# A minibinder against 7-cyano-7-deazaguanine synthase

A tyrosine stands beside an arginine on a helix of 7-cyano-7-deazaguanine synthase from Rhodospirillales, close to the enzyme's C-terminal tail. This surface is the target of a 76-residue minibinder. All structures and outcomes here are computed rather than measured, and real binding may differ.

Target sequence: MQENDKCLVLFSGGQDSSICLAWAIQNFKKTETIGFDYGQRHKIELESREKILASLRTTFPAWDYKLGKDHLHSIPTLGDISETALTRDVEITFAEGNLPNTFVPGRNLIFLTLAAVVAYRRNIRNIIMGVGEVDYSGYPDCREESVSAMESALNIGMDSKFVLHTPLMKLDKTEIWEMGYRIGGAVFTDIVIEYSHSCYLGDRNLRHDWGYGCGNCPACTLRAAGYEGYIEKTTRAPKILE

Starting binder: MRKIKLDKVKVKVEEVDILGKPFVNVDVELSNGTILMFQAESSLLNKKGLEWEFEDGDDKYVVRVYKDMSIELIKL

The two are predicted to dock like this:
Amino acid sequence: MQENDKCLVLFSGGQDSSICLAWAIQNFKKTETIGFDYGQRHKIELESREKILASLRTTFPAWDYKLGKDHLHSIPTLGDISETALTRDVEITFAEGNLPNTFVPGRNLIFLTLAAVVAYRRNIRNIIMGVGEVDYSGYPDCREESVSAMESALNIGMDSKFVLHTPLMKLDKTEIWEMGYRIGGAVFTDIVIEYSHSCYLGDRNLRHDWGYGCGNCPACTLRAAGYEGYIEKTTRAPKILE
Amino acid sequence: MRKIKLDKVKVKVEEVDILGKPFVNVDVELSNGTILMFQAESSLLNKKGLEWEFEDGDDKYVVRVYKDMSIELIKL
């Protein structure tokens, strides 16, 4: 299998990375996944990763064939250095700029570097991230300029030809829901609703039409608003002509 | 894939396979660039066909997909 036929997806168990996984499965012959345990306060995302991968393999035989190895690596040093509410038992709060106290500086840069190391050793050149800048500009390491600079640094520093794919970069949350629906229909969309996680507070007790969460944090608000737009555009039942 | 245009409204219809079942996908591009996406299981075409109503500004339209996959786009 040629290295251009394979990809590695940064797969966190959130909505965006799940839809990127579906995109990757559609666009590449073999898709591997990578996730990180960095001492996150709420380990729900790690559980979501397992449930989503198991559901895709069971539900979509053609996707199960294309899914390869899942990598999970521990980086507790990231949690120890950062001392944020994401990595400490501290109340989650939000600054004036909507950055939660769970913001971990440089997290995506570290993840990309480690993913590139795994990709290099596995003869994979294509790396996929679920980052975007349209509706959510609070995290600098999610911006297109940051990803582009990182691609250059990795290729120069590792003497390699990596391609970093960011299929969600220019999409709003409604368009992200729509992408998942175009790729996997209602069945894949239901998997995203049931098993992917977005809530900053880690709330899985409240189920909404769009998934599980507290309903009030910035992540829940964006996901819910996107879902409303998606439903408006996609769920019109046809009239059956007789 | 079938395509039809009326005024500034563009419609694409195709049958796709989702989980081993055929579905009819209808993409409607409105004059402002918004894309509506309608989907139904192809088995529902076993009568005459399927119809969706939609709006572009103040104008109302109907798209029909028939059993033979022919399409009609009608301004009300």
């Amino acid at each position: 299998m040629q290295e251009n036929d394979k990809c590695l997806v940064l797969f966190s168990g959130g909505q965006d990375s799940s839809i990127c996984l579906a995109w990757a499965i559609q666009n590449f012959k073999k898709t591997e996944t990578i996730g990180f345990d960095y001492g996150q306060r709420h380990k729900i995302e790690l559980e979501s990763r397992e449930k989503i991968l198991a559901s895709l393999r069971t539900t979509f035989p053609a996707w199960d064939y294309k899914l390869g190895k899942d990598h999970l690596h521990s980086i507790p040093t990231l949690g120890d250095i950062s001392e944020t509410a994401l990595t400490r038992d501290v109340e989650i709060t939000f600054a004036e700029g909507n950055l939660p106290n769970t913001f971990v500086p440089g997290r995506n840069l570290i993840f990309l570097t480690l993913a590139a190391v795994v990709a290099y050793r596995r003869n994979i050149r294509n790396i996929i991230m679920g980052v975007g800048e349209v509706d959510y500009s609070g995290y600098p390491d999610c911006r297109e300029e940051s990803v582009s600079a990182m691609e250059s640094a990795l290729n120069i520093g590792m003497d390699s030809k990596f391609v970093l794919h960011t299929p969600l970069m220019k999409l709003d949350k409604t368009e992200i829901w729509e992408m998942g629906y175009r790729i996997g229909g209602a069945v894949f969309t239901d998997i995203v609703i049931e098993y992917s996680h977005s809530c900053y507070l880690g709330d899985r007790n409240l189920r909404h039409d769009w998934g599980y969460g507290c309903g009030n944090c910035p992540a829940c608000t964006l996901r819910a608003a996107g879902y409303e737009g998606y439903i408006e555009k996609t769920t019109r039942a046809p009239k059956i002509l007789e | 894939m079938r395509k039809i245009k009326l005024d500034k409204v563009k419609v694409k219809v195709e049958e796709v396979d989702i989980l081993g079942k055929p579905f009819v996908n209808v993409d409607v591009e409105l004059s402002n660039g918004t894309i509506l996406m309608f989907q139904a299981e192809s088995s529902l075409l076993n009568k005459k066909g399927l119809e969706w109503e939609f709006e572009d500004g103040d104008d109302k339209y109907v798209v029909r997909v028939y059993k033979d996959m022919s399409i009609e786009l009608i301004k009300l």

Each trial makes substitutions in the current lead, the best binder up to that point.

## The fourth strand and the target helices

Trial 1 makes Met37Gln in the binder's fourth strand. The methionine lies against target Glu178, Arg182 and Thr234 and shares a backbone hydrogen bond with target Lys233. The modelled interaction gets weaker. The variant has no reliable placement, possibly because a polar amide is costly to bury here.

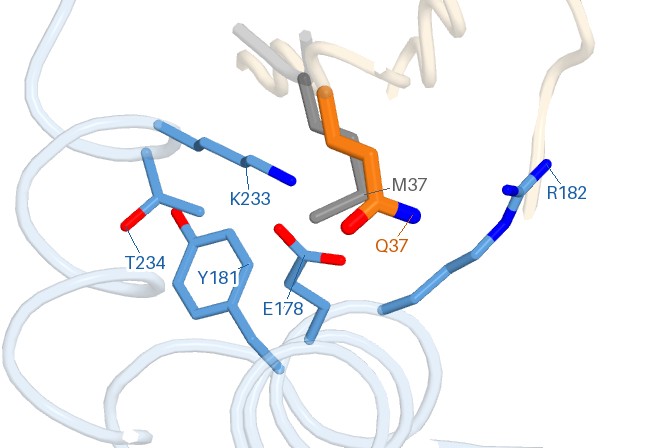
Met37Gln, with the old side chain in gray, the new one in orange, and target Glu178, Tyr181, Arg182, Lys233 and Thr234 in blue. Only one of the repeated predictions is pictured each time, with dashes for its possible hydrogen bonds; some don't hold up in repeat predictions, and the text doesn't count them.

Trial 2 replaces the same methionine through Met37Arg. Computed binding goes down, and the binder's position becomes uncertain. Arginine could in principle pair with target Glu178, but burying a positive charge near target Arg182 probably costs more.

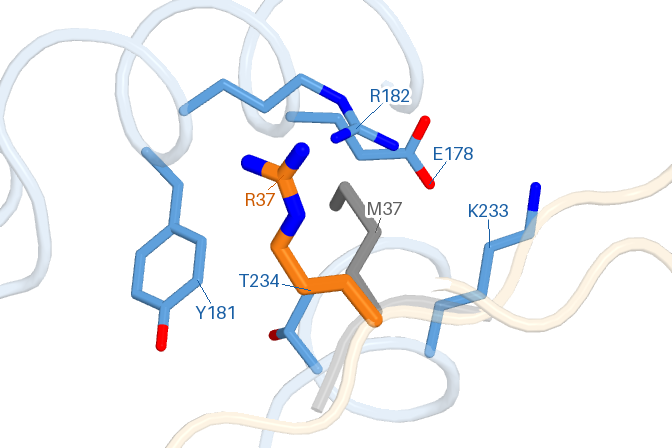
Met37Arg, laid onto the earlier design's pose, near target Glu178, Tyr181 and Arg182.

Trial 3 combines Ser31Glu + Met37Pro + Leu50Phe. Ser31 has no consistent target partner, Met37 meets the helices, and Leu50 rests on target Pro238 and Ile240. The combination is computed to be unfavorable, with no well-defined complex. Proline lacks a backbone amide hydrogen and may distort the strand, although no single substitution can be blamed.

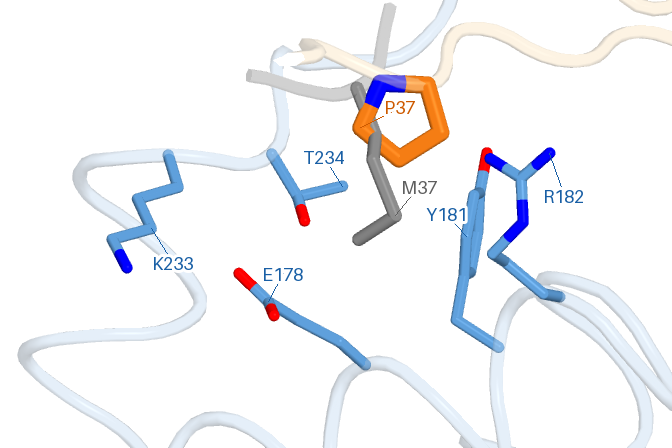
Met37Pro beside target Glu178, Arg182, Lys233 and Thr234.

In trial 4, Gln39Ile replaces a glutamine that lies against target Tyr181 and hydrogen bonds to it. The substitution is expected to hurt. New contacts cannot be assigned, but the loss of a side chain able to hydrogen bond is a plausible cause.

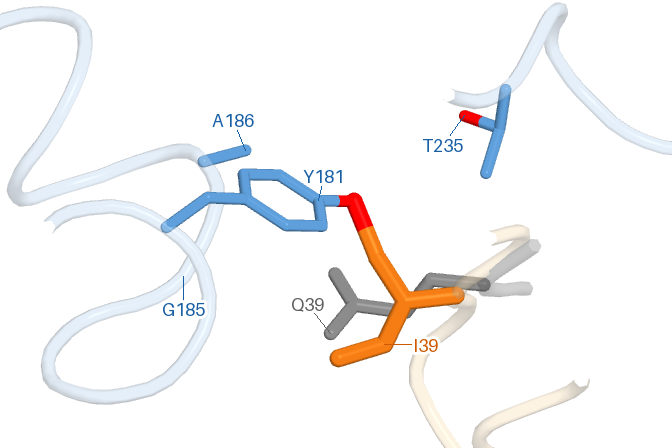
Gln39Ile near target Tyr181, Gly185, Ala186 and Thr235.

Trial 5 makes Met37Leu, at the methionine touching target Glu178, Arg182 and Thr234. The modelled interaction gets stronger, and this variant becomes the current lead. Leucine contacts target Tyr181 and Arg182 and keeps the backbone bond to Lys233. Taken with glutamine and arginine, this suggests a preference for a nonpolar side chain, with the less flexible leucine fitting better than methionine.

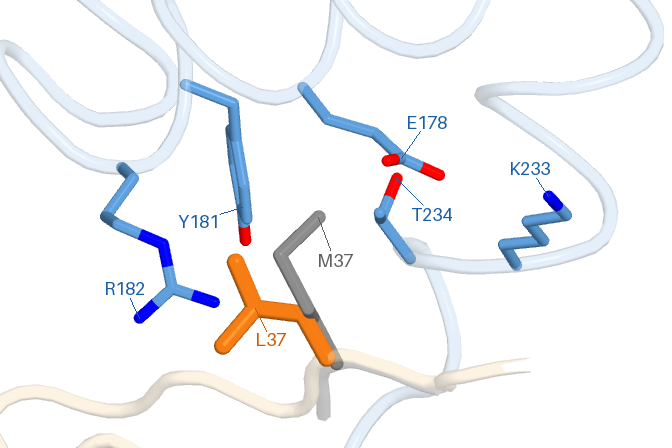
Met37Leu among target Glu178, Tyr181, Arg182, Lys233 and Thr234.

## The strands and loops around the target tail

Trial 6 introduces Leu50Ile in the fifth strand, where leucine touches target Pro238 and Ile240. Computed binding is essentially unchanged, so the substitution is not kept. Isoleucine retains only the Ile240 contact. Elsewhere, binder Asn25 and Gln39 gain hydrogen bonds to the backbones of target Arg182 and Tyr181, respectively, and binder Leu19 trades target Trp63 for Thr59. These gains and losses may cancel.

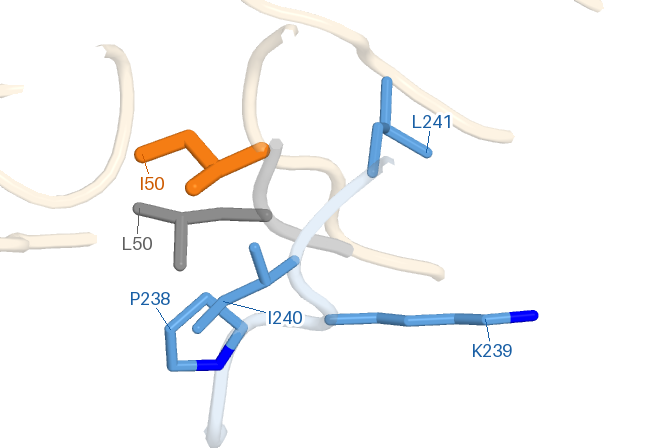
Leu50Ile alongside target Pro238, Lys239, Ile240 and Leu241.

Trial 7, Gln39Asn, shortens a side chain that rests against target Tyr181 in the current lead. Computed binding goes down sharply, leaving no dependable placement. Because asparagine keeps the amide, glutamine's reach seems to matter as well as its polarity.

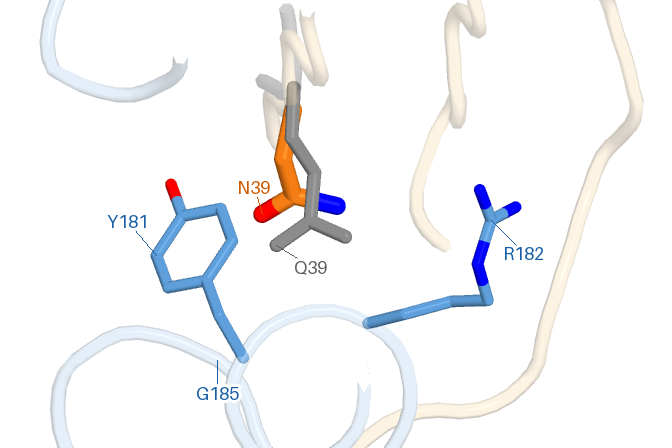
Gln39Asn near target Tyr181, Arg182 and Gly185.

Trial 8 makes Ile35Asn + Leu36Glu + Glu51Ile. Ile35 grazes target Glu178 and Lys233, while Leu36 leans on that lysine. Glu51 touches target Leu241 and pairs through its backbone with target Lys239. The modelled interaction gets much weaker, and the arrangement of the chains is unresolved. Making two adjacent hydrophobic residues polar may unsettle the fourth strand, but the three effects cannot be separated.

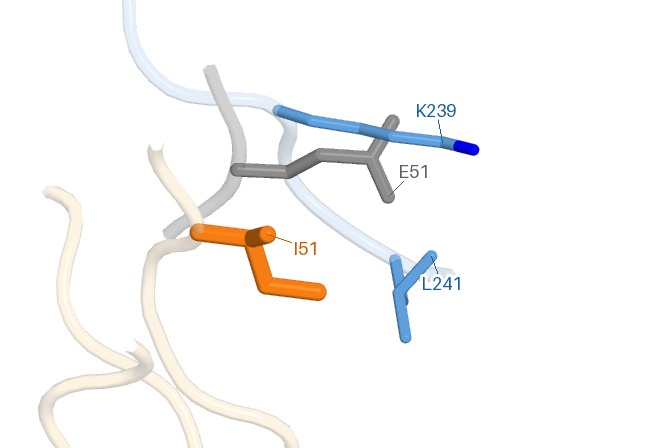
Glu51Ile beside target Lys239 and Leu241.

In trial 9, Lys8Gly changes a loop residue with no persistent target contact. It is computed to be unfavorable. Glycine makes no lasting contact either, so the interface does not explain the result.

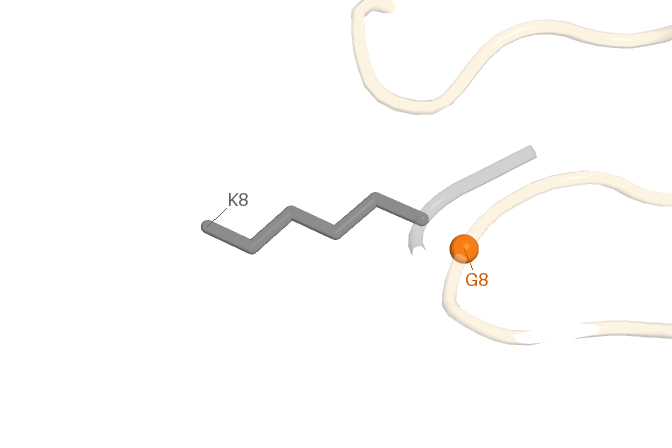
Lys8Gly, with no target residue close enough to be drawn.

Trial 10 combines Leu45Pro + Asn46Gly + Leu50Ile. The first two positions lie in a loop without regular target contacts, and Leu50 sits against target Pro238 and Ile240. Computed binding goes up markedly, and all three substitutions enter the current lead.

Pro45 still has no target partner, Gly46 brushes target Glu242, and Ile50 only skims target Lys239 and Leu241. Binder Asn25 now lies against target Arg182 and hydrogen bonds to its backbone, while binder Leu19 again exchanges target Trp63 for Thr59. Since Leu50Ile alone is neutral, the loop pair probably contributes, perhaps together with it. Proline restricts the backbone and glycine permits tight turns, which could help position the following strand.

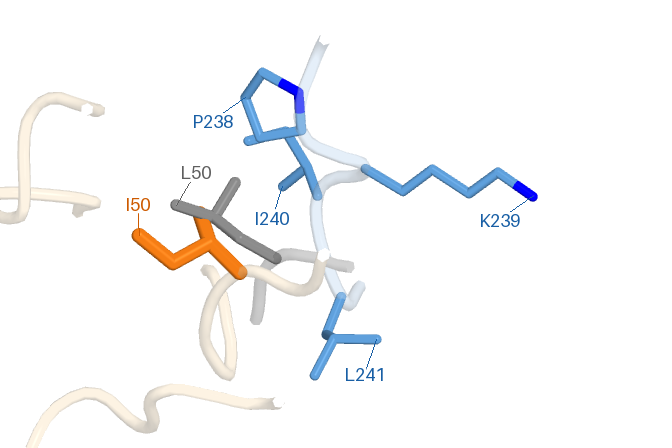
Leu50Ile, one of the trial's three substitutions, beside target Pro238, Lys239, Ile240 and Leu241.

Trial 11 makes Gly49Asn, where glycine shares a backbone hydrogen bond with target Leu241. This is expected to hurt. The bond survives, but binder Arg64 loses its contact with Leu241, suggesting that the added side chain crowds its surroundings.

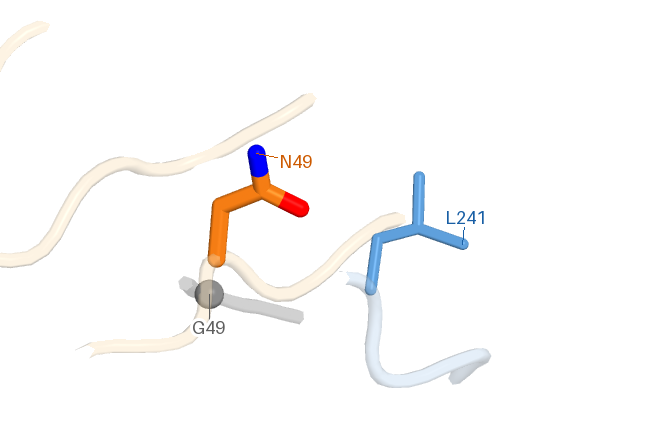
Gly49Asn next to target Leu241.

## The hydrophobic patches

Trial 12 introduces Leu19Trp in a binder loop whose leucine nestles against target Thr59, Phe60 and Val187. The modelled interaction gets weaker. Tryptophan keeps Phe60 and Val187, loses Thr59 and hydrogen bonds to the backbone of target Gly184, while binder Ile18 gains contact with target Ile183. Despite these additions, the large ring may fit the patch less well than leucine.

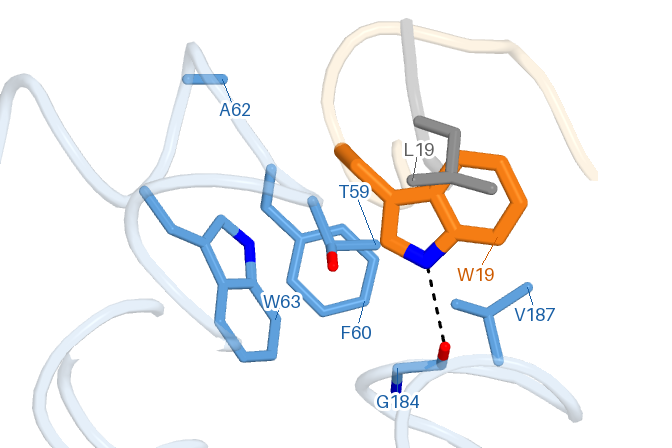
Leu19Trp among target Thr59, Phe60, Trp63, Gly184 and Val187.

In trial 13, Ile50Phe enlarges a residue in light contact with target Lys239 and Leu241. The substitution is computed to be strongly unfavorable. Phenylalanine reaches target Pro238 and Ile240, as the original leucine does, so contacts alone do not account for the drop. With leucine and isoleucine comparable in trial 6, aromatic bulk is a possible cause.

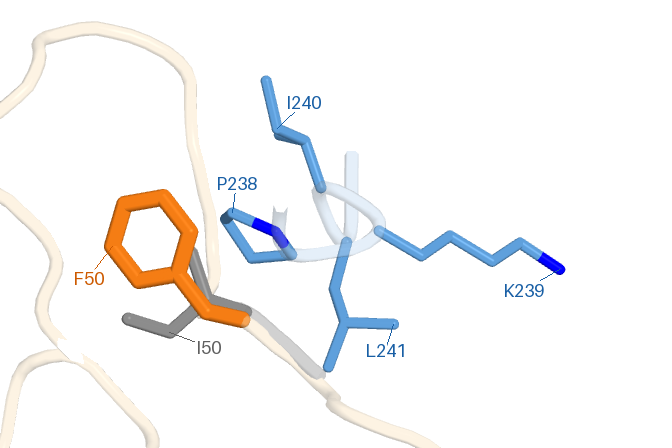
Ile50Phe alongside target Pro238, Lys239, Ile240 and Leu241.

## The polar contacts of the sheet

Trial 14 makes Phe54Glu, at a fifth-strand residue that only just reaches target Arg236. Computed binding goes down steeply. The glutamate lies against Arg236 and forms a salt bridge with it, and binder Glu14 gains another with target Arg182. Phenylalanine may support the binder's own fold in a way that the new charge pairs cannot replace.

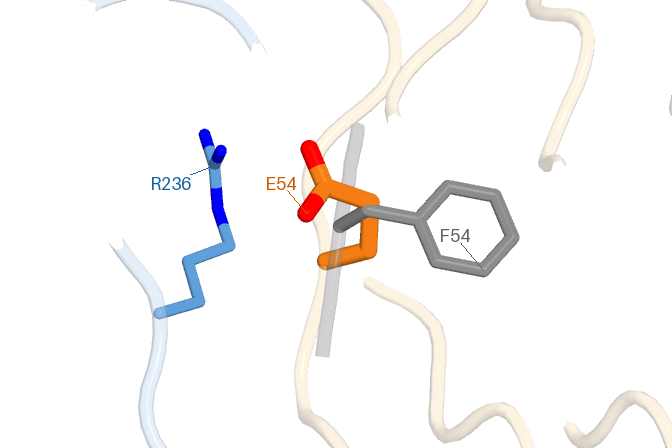
Phe54Glu beside target Arg236.

Trial 15, Ile35Thr, changes a residue at the fringe of target Glu178 and Lys233. It is expected to help and is carried into the current lead. Threonine hydrogen bonds to Lys233. It probably suits this charged edge by adding a hydroxyl while keeping the branched shape that strands favor. The asparagine of trial 8 lacks that shape, although it is never tested alone.

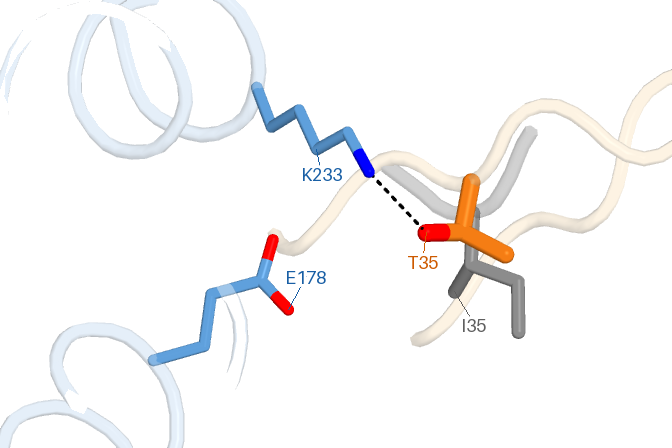
Ile35Thr near target Glu178 and Lys233.

Trial 16 makes Gln39Val, where glutamine now both touches target Tyr181 and hydrogen bonds to its backbone. The modelled interaction gets far weaker, and the binder cannot be placed with confidence. As with isoleucine and asparagine, the replacement probably fails to put a polar group at the required distance.

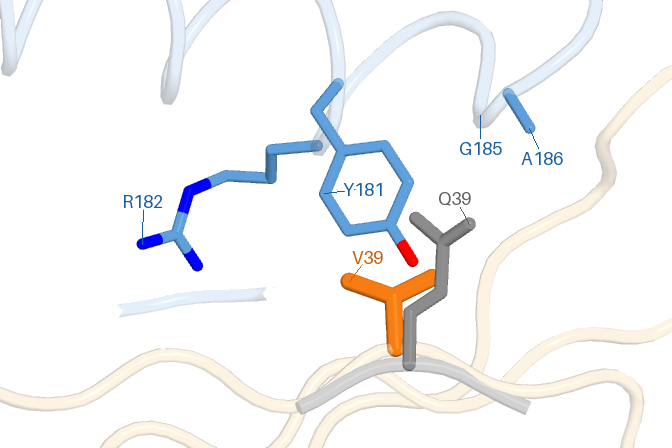
Gln39Val near target Tyr181, Arg182, Gly185 and Ala186.

## The whole interface

The best design is that of trial 15, carrying Ile35Thr + Met37Leu + Leu45Pro + Asn46Gly + Leu50Ile. Its computed binding is far better than that of the starting binder, and its interface is predicted with confidence.

Final binder: MRKIKLDKVKVKVEEVDILGKPFVNVDVELSNGTTLLFQAESSLPGKKGIEWEFEDGDDKYVVRVYKDMSIELIKL

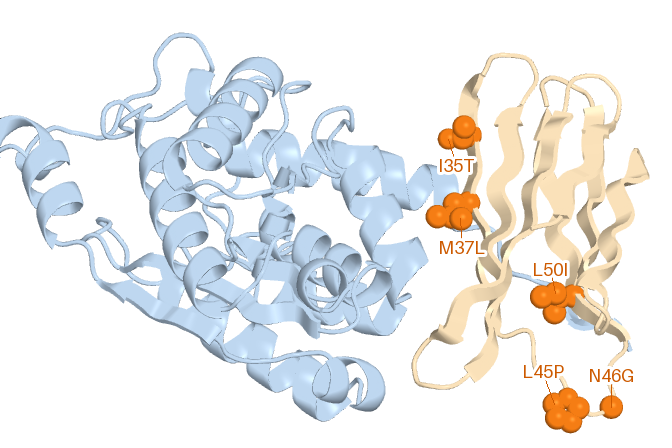
The final complex, with the target in pale blue, the binder in pale orange and the side chains that differ from the start as orange spheres.

The predictions favor a binder that engages both the target's helices and its tail. At the helices, they favor leucine at binder position 37 against target Tyr181 and Arg182, glutamine at 39 to reach Tyr181, and threonine at 35 to bond with target Lys233. Binder Asn25 and Asp27, neither varied here, hold target Arg182 through a hydrogen bond and a salt bridge. Leucine at binder position 19 covers target Thr59, Phe60 and Val187.

Along the tail, binder Lys48, Gly49 and Glu51 pair backbone to backbone with target Leu241 and Lys239. Binder Phe38 and Trp52 lie against target Arg236, and binder Glu55 and Lys47 form salt bridges with target Arg236 and Glu242, respectively. Here the predictions favor a binder with glycine at 49, an aliphatic residue at 50, phenylalanine at 54 and, alongside Ile50, proline and glycine at 45 and 46.

They disfavor polar or charged side chains at binder position 37, shorter or nonpolar ones at 39, large rings at 19 and 50, and glycine at 8. An added hydrogen bond or salt bridge is not enough to justify replacing a hydrophobic residue that already fits.